Mutating a nanobody against an antibiotic biosynthesis monooxygenase

The target was an antibiotic biosynthesis monooxygenase from Pseudoroseomonas.

Target sequence: MLHVIAEFTARPGQEEALRQALEEVLAPTRAEDGCHEYTLLGDAARPGHLILRETWRDDAALDAHFGQPHMKRLIARFDALLAAPPAIHRLRELG

Starting nanobody, numbered sequentially along the chain: EVQLVESGGGVVQPGGSLRLSCVASRIKSKLQYMAWYRQTPGNQRDWLATINLESSTNYADSVKGRFTVSRDNAKNTVYLQMNSLRPEDTALYYCRDLLRQYWGQGTLVTVSS

The two are predicted to dock like this:
Amino acid sequence: MLHVIAEFTARPGQEEALRQALEEVLAPTRAEDGCHEYTLLGDAARPGHLILRETWRDDAALDAHFGQPHMKRLIARFDALLAAPPAIHRLRELG
Amino acid sequence: EVQLVESGGGVVQPGGSLRLSCVASRIKSKLQYMAWYRQTPGNQRDWLATINLESSTNYADSVKGRFTVSRDNAKNTVYLQMNSLRPEDTALYYCRDLLRQYWGQGTLVTVSS
Repeated sequence: MLHVIAEFTARPGQEEALRQALEEVLAPTRAEDGCHEYTLLGDAARPGHLILRETWRDDAALDAHFGQPHMKRLIARFDALLAAPPAIHRLRELG
Repeated sequence: EVQLVESGGGVVQPGGSLRLSCVASRIKSKLQYMAWYRQTPGNQRDWLATINLESSTNYADSVKGRFTVSRDNAKNTVYLQMNSLRPEDTALYYCRDLLRQYWGQGTLVTVSS
């Protein structure tokens, strides 16, 4: 099992647009082969700082995810929505 | 297992130009969302530019107008064209796969008379 934490910081004024863009990919991503969890979280201390908590079967499933049409459309919007590149952490369970 | 290899660094005079290359050695990397960073002694790596699969680009204010990022999909390569170089551009330059979080080993650029 591959665990992922992806962090996104909206440009000022793009907080709701970023939220909506990330919400749009939840259902199609959850339907992908090898997606076990895909949860959008808001950072209570920092509006516009959004987090995806994800669980994937393996690296191959995650790589295939980046190639899906819904993800290609989302990635194409990152420059307009994000203040900085996303921070993506690939993790393994230790406990 | 993606390897990113930067090249094209070297010594150049102020006002000069260099073109850096970043080649991905594994075929499965599509270079979907790539970035250039640089690191000066005693500082963190600074983001410079991004390029996506559709060749849409974005730049840090410090290099906008002087640096241009581009890609050649047939060669699995991303480039950084650096013009009007200044001594403060002296740094170790890295490319990065932003989706898969791989870094290259870096290529040194020295701008000195």

Every structure and binding outcome described here was computed rather than measured.

With Tyr33Arg + Thr50Gly, the parent (the best design so far, here the starting nanobody) was predicted to remain much the better binder. Tyr33 in CDR1 had rested on target Ile75, Phe78 and Pro86, and both it and Thr50 in CDR2 had hydrogen-bonded to target Asp79. The mutant had no reliable pose, perhaps because charged arginine suited that nonpolar patch poorly and glycine offered no hydroxyl.

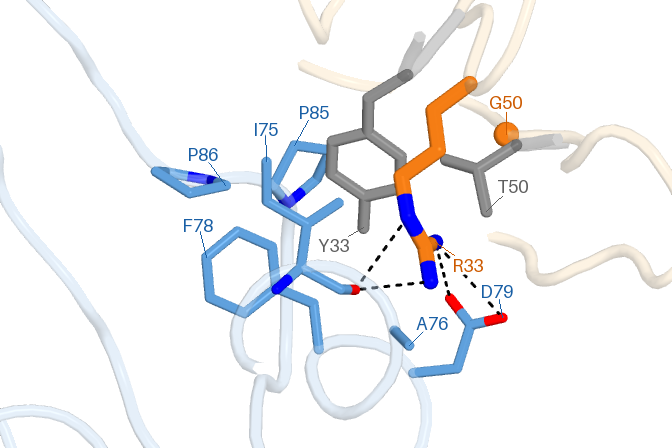
Tyr33Arg + Thr50Gly near target Ile75, Phe78, Asp79 and Pro86, with old side chains gray, new ones orange and target residues blue. These views use one predicted model apiece and draw its polar contacts as dashes; some don't hold up in repeat predictions, and the text doesn't count them.

The predicted effect of Asn58Met + Arg100Lys on binding was favorable. In CDR2, Asn58 had lain against target Asp79, whereas the longer, nonpolar methionine also reached Ala84 and Pro85. In CDR3, Lys100 touched target Asp63 without the arginine's salt bridge. The binder's hydrogen bonds to Asp79 disappeared, while the Leu99 backbone gained one to target Arg90. The wider packing may have outweighed the losses, and this mutant became the parent.

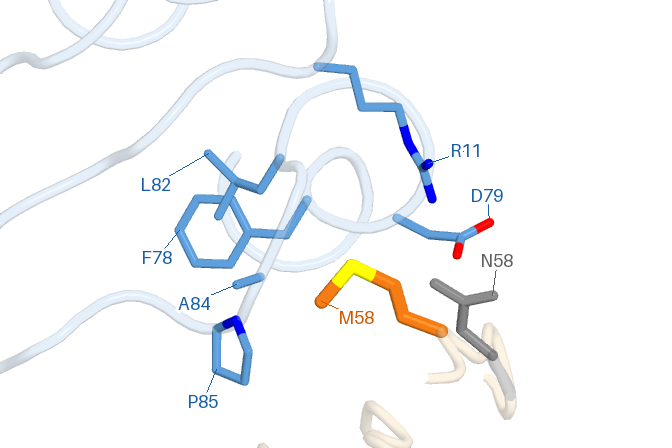
Asn58Met beside target Asp79, Ala84 and Pro85.

After Leu98Pro + Leu99Tyr, the modelled interface was far less stable. These CDR3 leucines had covered target Pro85, Phe66 and Ile75, and the mutant could not be placed with confidence. Proline may have distorted the loop, or tyrosine crowded the site.

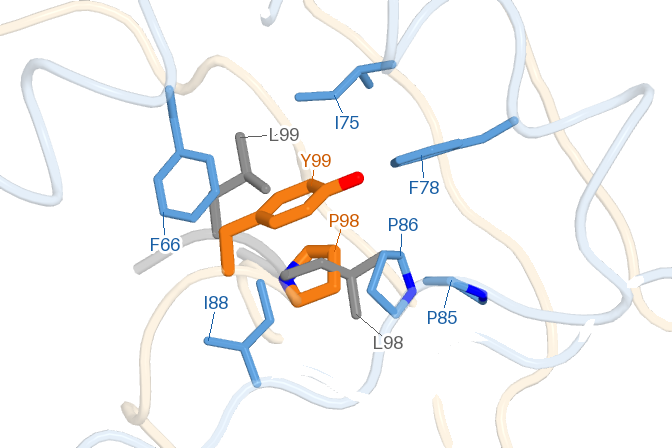
Leu98Pro + Leu99Tyr near target Phe66, Ile75 and Pro85.

Making Asn52Ser + Ser56Asp in CDR2 raised predicted binding. Position 52 stayed at the fringe of target Ile75, while Asp56 settled against target Ala76, where Ser56 had only grazed Asp79. The binder's unchanged Glu54 gained a salt bridge to target Lys72, suggesting that the benefit was partly indirect. Both mutations passed into the new parent.

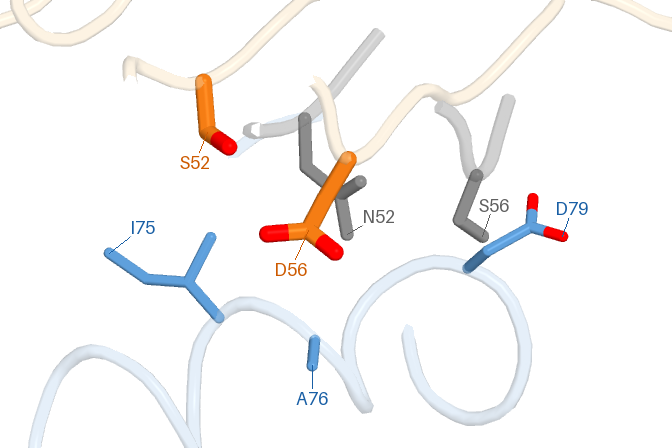
Asn52Ser + Ser56Asp near target Ile75, Ala76 and Asp79.

For Asp56Tyr + Thr57Ile + Leu99Arg, the computed verdict was severe impairment. The new side chains met the same target residues as the old: Ala76, Asp79 (faintly) and Phe66, respectively. Elsewhere, binder Gln32 lost a hydrogen bond to the target's Asp63 backbone, and binder Gln101 its packing on target Ile88. A positive charge near target Arg90 may have been unwelcome, but the contacts did not explain so large a drop.

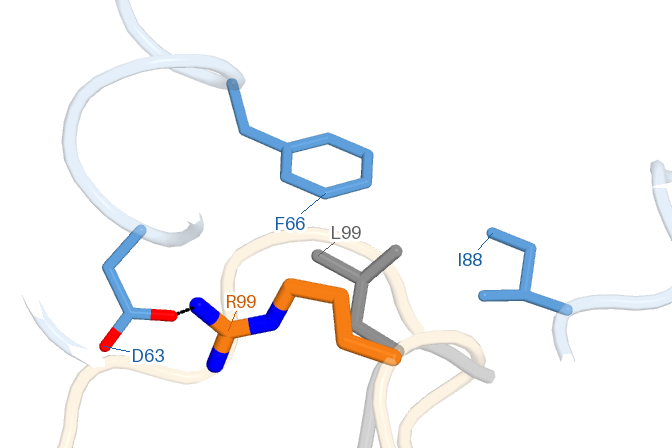
Leu99Arg among target Asp63, Phe66 and Ile88.

The Tyr33Asn + Leu99Val mutant was expected to bind much less strongly than the parent. No dependable pose emerged. Both side chains had become shorter, plausibly leaving target Phe78, Pro86 and Phe66 uncovered.

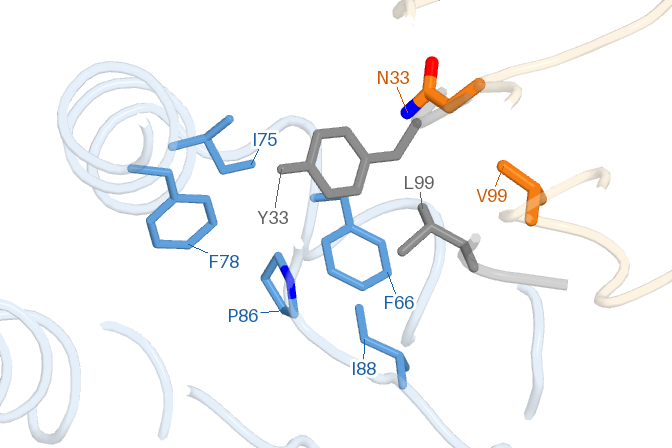
Tyr33Asn + Leu99Val near target Phe66, Phe78 and Pro86.

Against Thr50Val + Leu99Asn, the parent remained the better binder in the predictions. Valine, with a methyl in place of threonine's hydroxyl, turned a glancing contact with target Pro85 into packing. Asn99 kept the leucine's contacts with target Phe66 and Arg90, although a polar amide may have been a poorer partner for the aromatic ring.

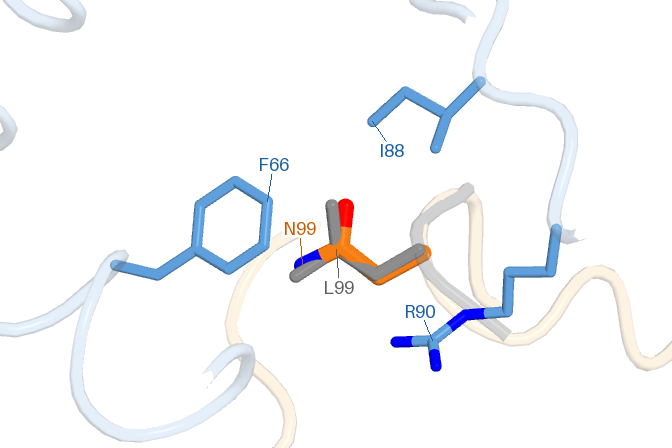
Leu99Asn among target Phe66, Ile88 and Arg90.

The modelled effect of Thr50Val + Met58Leu + Lys100Glu was strongly unfavorable. Val50 again met target Pro85. In this parent Met58 spanned target Phe78, Asp79, Leu82 and Ala84, but branched leucine reached only Asp79 and Pro85. Glu100 exchanged the salt bridge that Lys100 now made with target Asp63 for one with Arg90. That new pairing apparently could not offset the other changes.

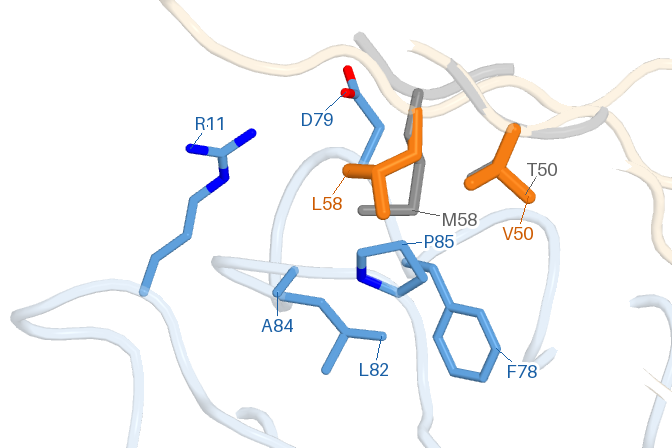
Thr50Val + Met58Leu near target Phe78, Asp79, Leu82, Ala84 and Pro85.

Tyr33Val + Lys100Glu left the predicted interface much less stable. Valine made no lasting contact, giving up the tyrosine's hold on target Phe78 and Pro86. This time Glu100 sat near the like-charged target Asp63 without bridging to Arg90. Lost packing and repulsion could each have contributed.

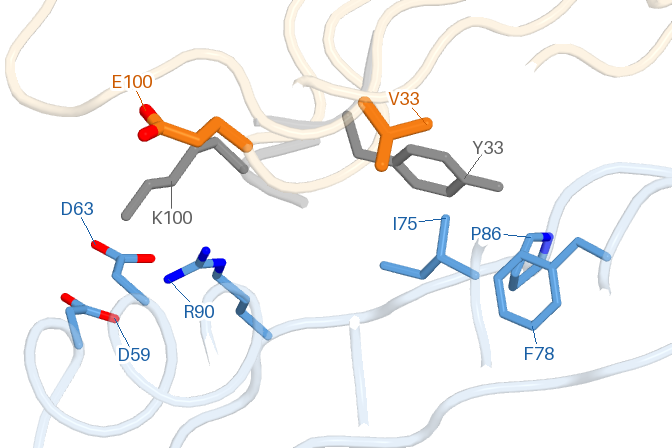
Tyr33Val + Lys100Glu near target Asp63, Phe78, Pro86 and Arg90.

With Thr57Asp + Leu98Lys, computed binding fell steeply. The nanobody adopted a different pose, in which Asp57 had no steady partner. Where Leu98 had lain on target Pro85, Lys98 packed on Ile75, hydrogen-bonded to its backbone and formed a salt bridge with Asp79. These attractive contacts seemingly did not repay the loss of the parent's arrangement.

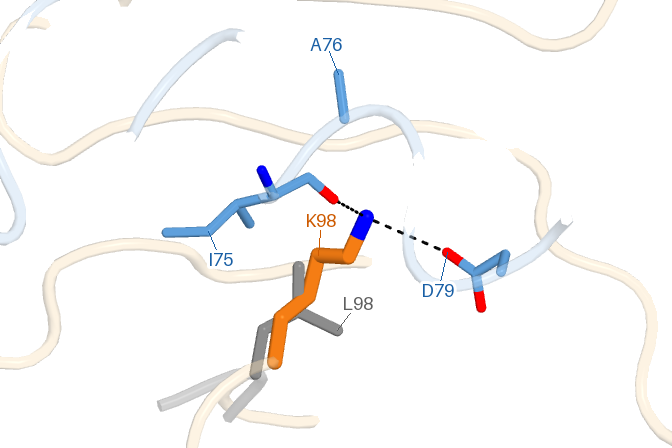
Leu98Lys near target Ile75, Ala76 and Asp79, with the old binder laid onto the new pose.

The predicted verdict on Tyr33Arg + Lys100Asn was marked impairment. The pose was uncertain, but the mutations put a charge where tyrosine had met target Phe78 and Pro86, and removed the charge that had paired with target Asp63.

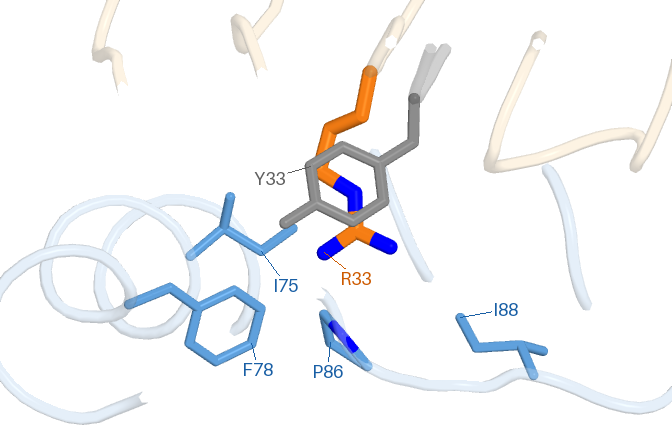
Tyr33Arg near target Ile75, Phe78 and Pro86.

Carrying Tyr33Gly + Leu99Met, the nanobody was predicted to bind far more weakly. It found no convincing placement. Methionine preserved the nonpolar character of position 99, so the likelier cause was glycine, which had no side chain to offer target Phe78 and Pro86.

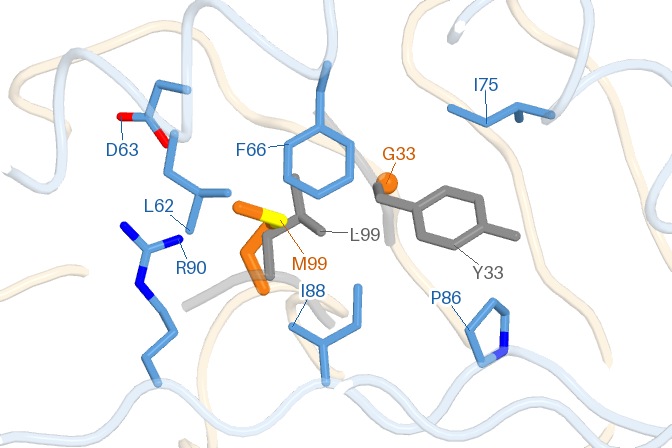
Tyr33Gly + Leu99Met near target Phe66, Ile75 and Pro86.

With Glu54Arg + Leu99Ile, the parent was expected to stay far ahead as a binder. The mutant's position on the target was unresolved. Arginine reversed the charge that had paired with target Lys72, while isoleucine moved a branch closer to the backbone beside target Phe66. Charge reversal was the more obvious suspect, though it was not tested alone.

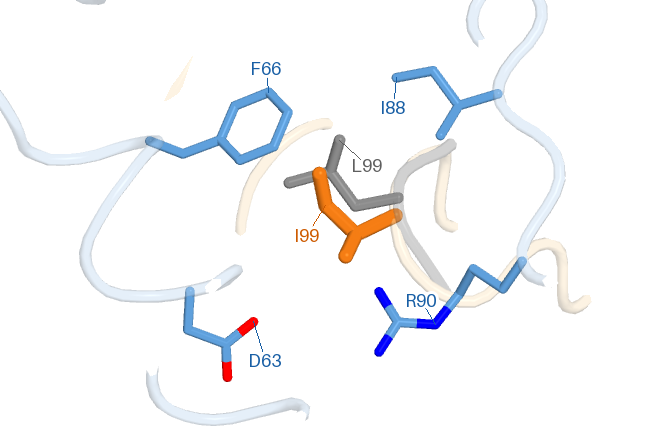
Leu99Ile near target Asp63, Phe66, Ile88 and Arg90, with the mutant laid onto the earlier design's pose.

The computed effect of Glu54Phe + Thr57Ile was unfavorable. Phenylalanine lay against target Gly67 and Lys72 but could not form the glutamate's salt bridge, and Ile57, like threonine, only brushed target Asp79. Binder Gln101 also lost its packing and hydrogen bond with target Ile88. Added nonpolar contact appeared not to compensate.

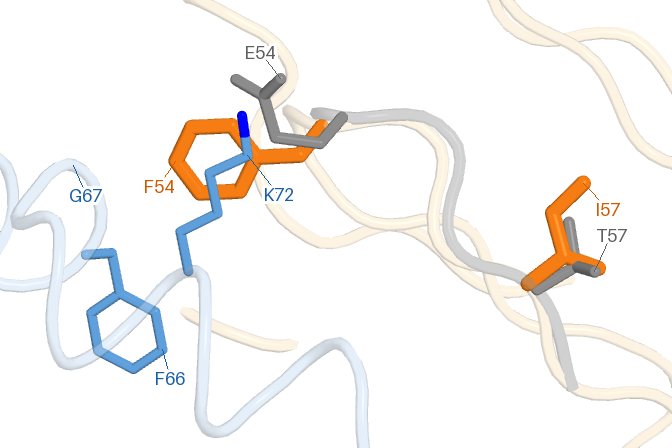
Glu54Phe + Thr57Ile near target Phe66, Gly67 and Lys72.

Following Tyr33Trp + Met58Ala, the interface was predicted to be far less stable. There was no trustworthy pose. Tryptophan may have been too bulky for the site at target Phe78 and Pro86, and alanine too short to replace methionine's reach from Phe78 to Ala84.

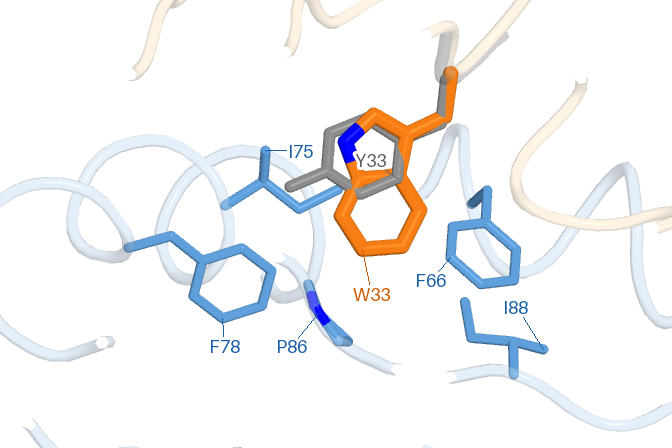
Tyr33Trp near target Ile75, Phe78 and Pro86, with the mutant laid onto the earlier design's pose.

Introducing Tyr33Met + Thr50Val + Leu99Asp raised predicted binding. Flexible Met33 kept the tyrosine's packing on target Phe78 and Pro86, and Val50 rested on Pro85. Asp99 gave up the leucine's contact with target Phe66 and formed a salt bridge with Arg90, despite lying near the like-charged Asp63. Binder Gln32 now packed on Phe66, Gln101 hydrogen-bonded to target His89, and Lys100 traded its bridge to Asp63 for packing on Arg90. Val50 had also appeared in weaker mutants, so positions 33 and 99 probably mattered, but their shares could not be separated. All three mutations were kept.

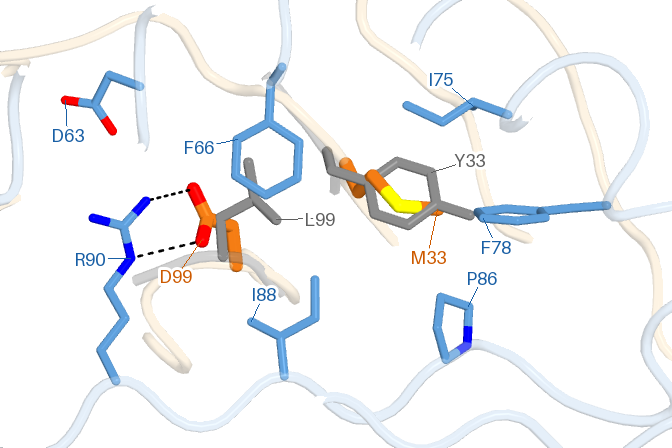
Tyr33Met + Leu99Asp near target Asp63, Phe66, Phe78, Pro86 and Arg90.

This mutant was the best design overall, with a confidently modelled interface and far better predicted binding than the starting nanobody. It carried Tyr33Met + Thr50Val + Asn52Ser + Ser56Asp + Asn58Met + Leu99Asp + Arg100Lys.

Final sequence: EVQLVESGGGVVQPGGSLRLSCVASRIKSKLQMMAWYRQTPGNQRDWLAVISLESDTMYADSVKGRFTVSRDNAKNTVYLQMNSLRPEDTALYYCRDLDKQYWGQGTLVTVSS

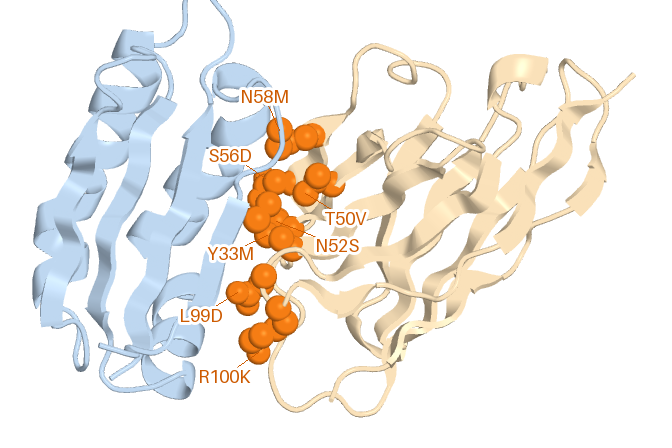
The whole final complex, with the target pale blue, the binder pale orange and side chains that differ from the start as orange spheres.

The predictions favored nonpolar cover over target Phe78, Ala84, Pro85 and Pro86, supplied by methionine at binder positions 33 and 58, valine at 50 and the framework's Trp47. Around this patch they favored complementary charges, with binder Glu54 facing target Lys72 and binder Asp99 facing target Arg90. Binder Gln32 on target Phe66, Asp56 on Ala76, and Gln101 hydrogen-bonded to the Ile88 backbone and His89 completed the interface.

Because mutations always came in groups, the warnings apply to combinations. The predictions disfavored mutants with a short, charged or very bulky residue at binder position 33, a shorter side chain than methionine at 58, no acid at 54, proline or lysine at 98, or glutamate or asparagine at 100. At position 99, aspartate was the only replacement for leucine found in an improved design.